Side-chain edits in a nanobody against maltose O-acetyltransferase

Target, maltose O-acetyltransferase: MIQPPFFCDYGYNIHAGPGVFMNFNCVILDVCPVYIGAGTMFGPAVQVLTATHPIDAAERARGPEYAKPIRIGRDCWIGGAAIIQPGVTIGDRCIVGAGAVVTKDVPDDTIVVGNPARPLVK

Starting binder, a VHH nanobody: QVQLQESGGGLVQAGGSLRLSCAASEHIPGIILLGWFRQAPGKEREFVAAIEWIDGSTYYADSVKGRFTISRDNAKRTQYLQMSSLKPEDTAVYYCAAWAAVEEDEYVRAKKYWGQGTQVTVSS

Folding the sequences together gives this model.
Amino acid sequence: MIQPPFFCDYGYNIHAGPGVFMNFNCVILDVCPVYIGAGTMFGPAVQVLTATHPIDAAERARGPEYAKPIRIGRDCWIGGAAIIQPGVTIGDRCIVGAGAVVTKDVPDDTIVVGNPARPLVK
Amino acid sequence: QVQLQESGGGLVQAGGSLRLSCAASEHIPGIILLGWFRQAPGKEREFVAAIEWIDGSTYYADSVKGRFTISRDNAKRTQYLQMSSLKPEDTAVYYCAAWAAVEEDEYVRAKKYWGQGTQVTVSS
């Protein structure tokens, strides 16, 4: 279930399990495969970015794309405006805080918040 | 252990209304999101509605938008799904859910709780 507007590169590289919900304005750059487990929900304006460009200006000018698959487990809540960067694996039953920028893998049953996203601790 | 229990299901005529309730057996500290899902015979479970705990932002599946309203009553530890203009296609078992941040030692972990389900049947 995807509420428009919704934007992607190809569409065919997005593999979502049953019961997945995406609110409006989500973006999935599926240059590489994106896997989303069953029952996972996205708030509005979540960005799933399998591709990025090099920081080095000369390398960027040559036009290489860096793409790595993204995996999001089942039964997650991905808060609105969160950004998932290339190559990230998010486990099952995770919560990603609104506006979080996820740059590293997230283990099962973990809450991450902030930019860069960190596990929520006491 | 926290347990969720739905109530308010039953048989209703098309066009009718029904209010589902979901009560937690004890206070759930750290609630982030409350929601409802449904599963019709022979179909996979699907999202219906959700409400964020802090700011009350709501989300609805397109099939129920404008007809269903999710709400919560913190004092009673209860969430509600008000269903109006019911259609036979709304016939399903309805499950409530909660996502919470639970403190464990030095870490905060995500937990998701499910109810047992309540049957809603809409006759034509």

Numbering is sequential along each chain, with no antibody scheme applied. The site consists mostly of target loops. The binder's CDR1, CDR2, CDR3 and framework meet a largely nonpolar patch formed by target Phe21, Met41, Trp77 and Ile95, near the charged Asp75 and Arg93. CDR3 also runs along target Asp109 and the chain's end, Leu120 to Lys122. All structures here are computer models, and every effect on binding is predicted by scoring them rather than measured.

Variant 1. The edit p.Leu33Ile changes a CDR1 leucine that rests against target Met41 and Trp77. The variant scores below the starting design and has no reliable modelled pose. Isoleucine branches closer to the backbone, which may fit poorly with these neighbours.

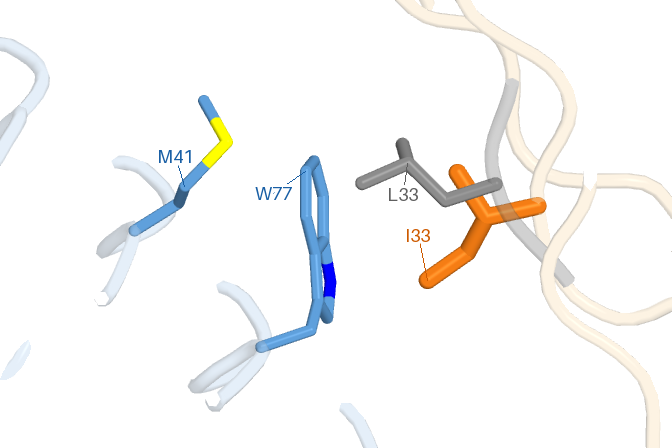
The edit p.Leu33Ile beside target Met41 and Trp77, with the old side chain gray, the new one orange and target residues blue. Dashes in these pictures mark polar contacts in a single prediction; a bond that most other predictions lack is treated as absent in the text.

Variant 2. In p.Leu33Tyr/p.Lys112Gln, the same leucine changes along with a CDR3 lysine that forms a salt bridge to target Asp75. Predicted affinity falls. The model cannot place the binder with confidence, so the bulky ring and the lost charge both remain possible causes.

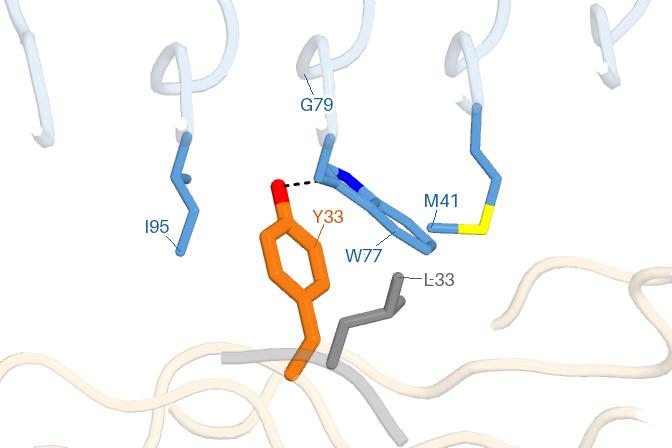
The edit p.Leu33Tyr near target Met41, Trp77 and Ile95.

Variant 3. The pair p.Ile32Phe/p.Asp105Gly replaces a CDR1 isoleucine touching target Ile95 and a CDR3 aspartate whose backbone hydrogen-bonds to target Lys122. This design is far inferior by the score, and its pose is uncertain. Phenylalanine may crowd the surface around Ile95, though neither edit is tested alone.

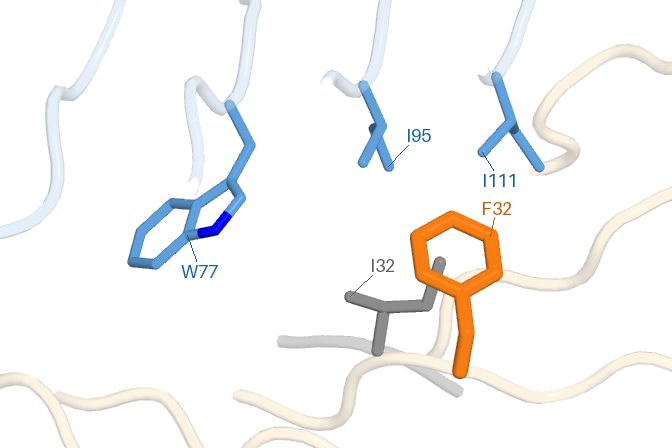
The edit p.Ile32Phe near target Trp77, Ile95 and Ile111.

Variant 4. With p.Pro29Ser, CDR1 loses a proline that has no lasting contact with the target. Predicted affinity rises, and this becomes the best design so far. Serine makes no stable contact either, but binder Trp99 now packs against target Trp77. Freeing the backbone from proline's ring may let the neighbouring loops settle differently.

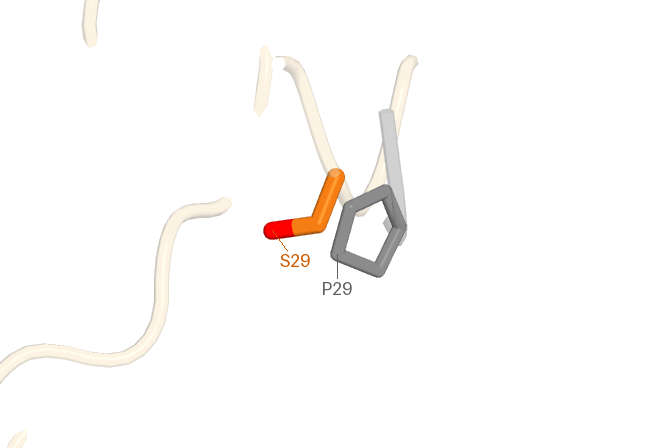
The edit p.Pro29Ser, with no target residue close enough to draw.

Variant 5. Both edits in p.Asp105Glu/p.Tyr107Trp lie in CDR3, where Asp105 bonds to target Lys122 through its backbone and Tyr107 only grazes that lysine. The variant scores below the best design so far. Glu105 keeps the bond and Trp107 reaches target Val121, but binder Ala110 loses contact with target Thr110. The larger side chains may shift the loop, trading one contact for another.

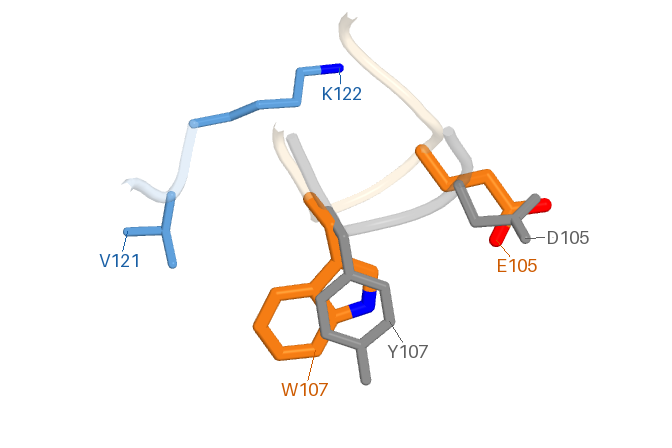
The edits p.Asp105Glu/p.Tyr107Trp beside target Val121 and Lys122.

Variant 6. In p.Ile32Val/p.Lys112Val, valine replaces both the isoleucine against target Ile95 and the lysine that lies against target Arg93 and pairs with Asp75. Predicted affinity rises sharply, and both edits are carried forward. Val32 still touches Ile95, while Val112 keeps the Arg93 contact without the salt bridge. Removing a positive charge beside arginine may outweigh the lost ion pair, but the trimming at position 32 could also contribute.

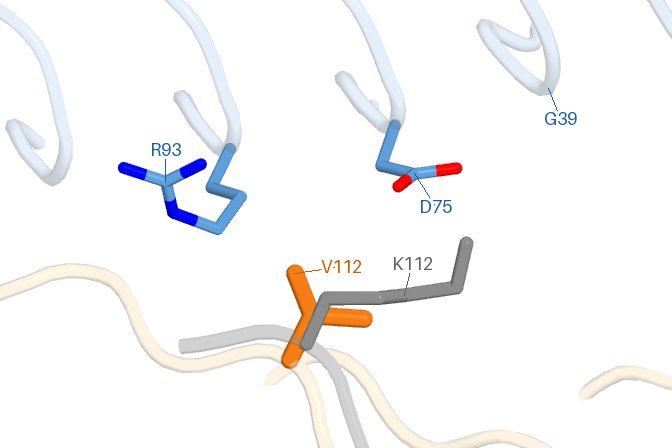
The edit p.Lys112Val near target Gly39, Asp75 and Arg93.

Variant 7. The pair p.Glu104Asp/p.Ala110Gly alters two CDR3 residues. Glu104 has no persistent target contact, whereas Ala110 nestles against target Cys94, Ile95, Asp109 and Thr110, with a backbone hydrogen bond to Asp109. The result scores far below the best design so far. Gly110 retains the bond but none of the packing, and Asp104 remains unengaged. The missing methyl group is the likelier cause, although the edits are not separated.

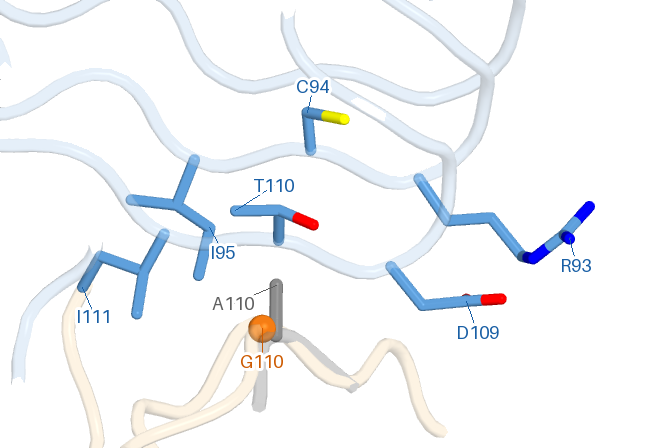
The edit p.Ala110Gly among target Cys94, Ile95, Asp109 and Thr110.

Variant 8. Two CDR3 side chains shrink in p.Trp99Ser/p.Glu103Asp. Trp99 spans target Met41, Trp77 and Ile95 and hydrogen-bonds to the backbone of target Asp75, while Glu103 leans on target Lys122. Predicted affinity falls steeply, and no dependable pose emerges. Serine cannot cover the surface that an indole ring does, which probably matters most, though the shorter acid may add to the loss.

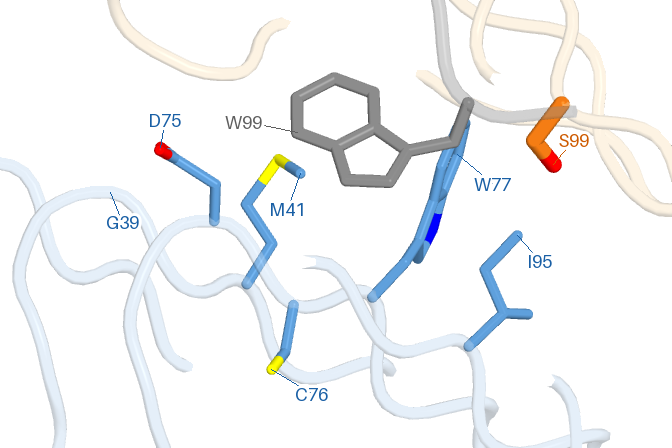
The edit p.Trp99Ser near target Met41, Asp75, Trp77 and Ile95.

Variant 9. The single edit p.Val112Asp puts an acid in place of the valine touching target Arg93. By the score it is far inferior, and the binder's placement is uncertain. Aspartate might pair with Arg93, but target Asp75 is also close, so repulsion and the cost of stripping water from a charge may dominate.

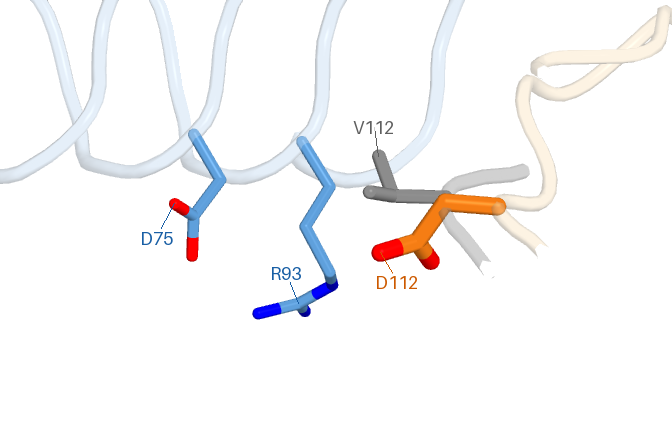
The edit p.Val112Asp near target Asp75 and Arg93.

Variant 10. In p.Tyr59Ser/p.Val112Trp, that valine changes together with a CDR2 tyrosine lying across target Phe21, Asn23, Pro44 and Trp77. The variant scores far below the best design so far and yields no trustworthy pose. Removing a broad aromatic contact or crowding Arg93 could each account for this.

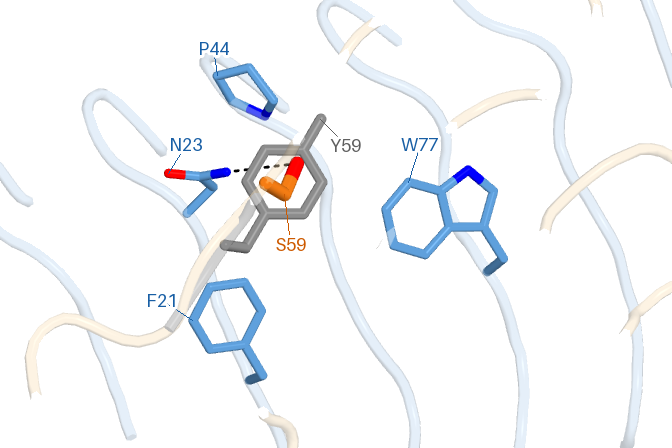
The edit p.Tyr59Ser near target Phe21, Asn23, Pro44 and Trp77.

Variant 11. The edit p.Ala50Ser adds a hydroxyl to a CDR2 alanine that just brushes target Met41. Predicted affinity falls. Serine holds no consistent target contact, and its polar group may be poorly accommodated beside the nonpolar methionine.

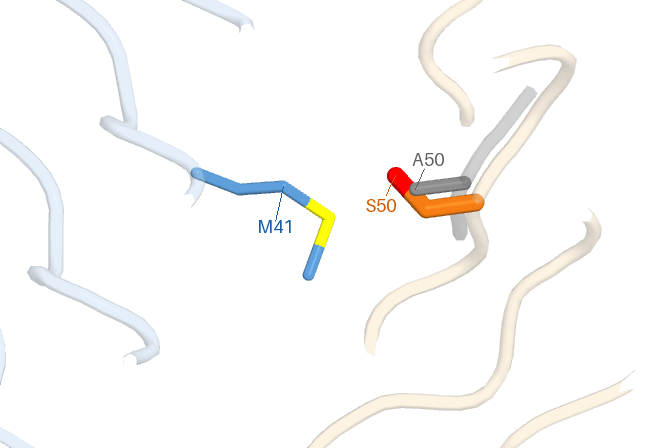
The edit p.Ala50Ser beside target Met41.

Variant 12. With p.Asp105Thr, a neutral residue replaces the aspartate whose backbone bonds to target Lys122. The score is essentially unchanged, and the edit is not kept. Thr105 makes the same bond, and binder Glu104 adds a backbone bond to that lysine. Since the main chain makes this contact, the acid appears dispensable.

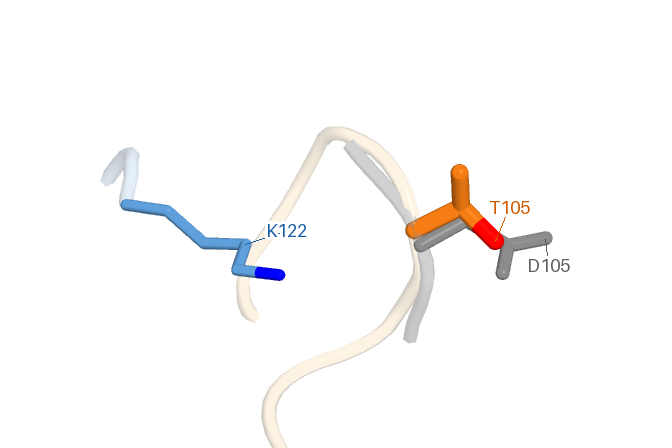
The edit p.Asp105Thr beside target Lys122.

Variant 13. The combination p.Leu33Ile/p.Asp105Gly revisits the leucine on target Met41 and Trp77 and the aspartate bonded to target Lys122. It is superior by the score and becomes the best design so far. Both new residues keep the old contacts. Binder Trp99 and Trp114 gain packing on target Asp75, while binder Tyr59 leaves Trp77. Each edit appeared earlier in a lower-scoring variant, so context seems to matter: Ile33 may fit better beside Val32, or Gly105 may relax CDR3.

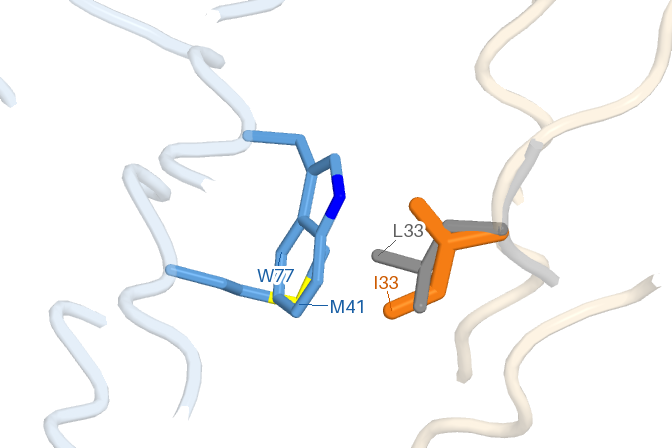
The edit p.Leu33Ile beside target Met41 and Trp77.

Variant 14. The edit p.Ala110Thr enlarges the alanine tucked against target Cys94, Ile95, Asp109 and Thr110. This variant scores below the best design so far. The new threonine keeps the backbone bond and reaches target Arg93, but loses target Cys94 and Thr110. At target Trp77, binder Tyr59 regains contact and binder Trp99 loses it. A branched side chain seems too large to sit as alanine does.

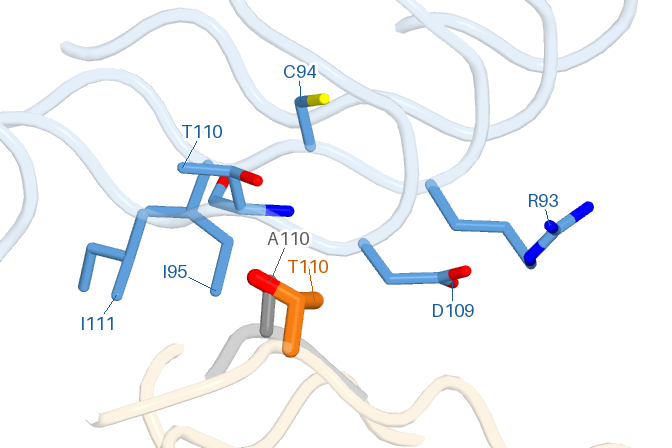
The edit p.Ala110Thr among target Arg93, Cys94, Ile95, Asp109 and Thr110.

Variant 15. In p.Ile33Leu/p.Val112Lys, the starting residues replace the isoleucine on target Met41 and Trp77 and the valine on target Arg93. Predicted affinity falls a long way. Lys112 restores the salt bridge to target Asp75, but Leu33 misses Met41, and binder Trp99 loses packing on Asp75 and Ile95. Binder Arg45 also loses its backbone bond to target Gly19, although Tyr59 returns to Trp77. The ion pair apparently cannot offset these losses, which may stem from either edit.

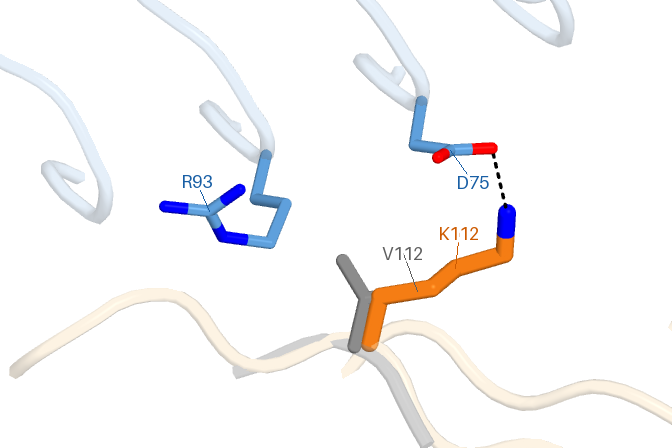
The edit p.Val112Lys near target Asp75 and Arg93.

Variant 16. The edit p.Tyr59Phe removes the hydroxyl from the CDR2 ring resting on target Phe21 and Asn23. The variant scores about level with the best design so far and is not adopted. Phe59 keeps both contacts and adds target Trp77, suggesting that the ring does the work and the hydroxyl contributes little.

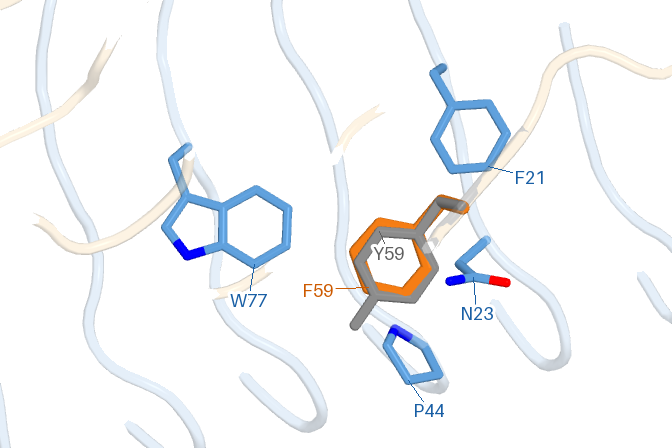
The edit p.Tyr59Phe near target Phe21, Asn23, Pro44 and Trp77.

The best design overall is variant 13, carrying p.Pro29Ser/p.Ile32Val/p.Leu33Ile/p.Asp105Gly/p.Lys112Val. It scores far above the start, and its interface is modelled with confidence.

Final binder: QVQLQESGGGLVQAGGSLRLSCAASEHISGIVILGWFRQAPGKEREFVAAIEWIDGSTYYADSVKGRFTISRDNAKRTQYLQMSSLKPEDTAVYYCAAWAAVEEGEYVRAKVYWGQGTQVTVSS

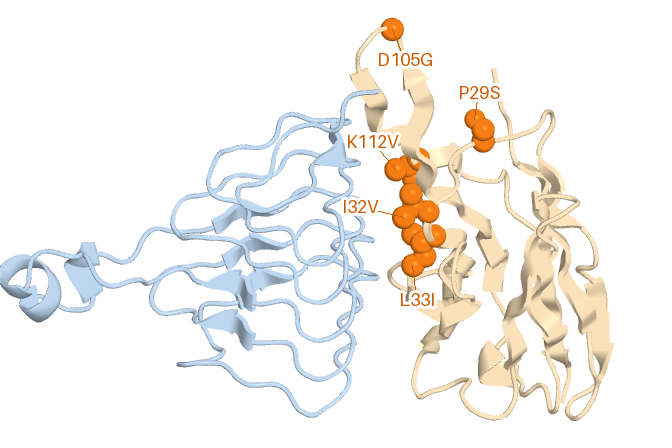
The final complex, with the target pale blue, the binder pale orange and the side chains that differ from the start as orange spheres.

The predictions favor close nonpolar coverage of target Met41, Trp77 and Ile95. The binder supplies this with a large aromatic, Trp99, and compact aliphatic residues at 32 and 33, where the preference between leucine and isoleucine depends on context. An aromatic ring at binder position 59, tyrosine or phenylalanine, suits target Phe21 and Asn23, and serine is preferred to proline at position 29.

Along CDR3, the models favor alanine at binder position 110 and a small neutral side chain, valine, at 112 beside target Arg93. Backbone hydrogen bonds hold this loop to target Asp109, Leu120 and Lys122, and the bond from binder position 105 survives with several different side chains.

The predictions argue against a charge at binder position 112, a hydroxyl at 50 and threonine at 110. With less certainty, because the edits came in pairs, they also discourage bulky rings at 32, 33 and 112, serine at 59 or 99, and glycine at 110.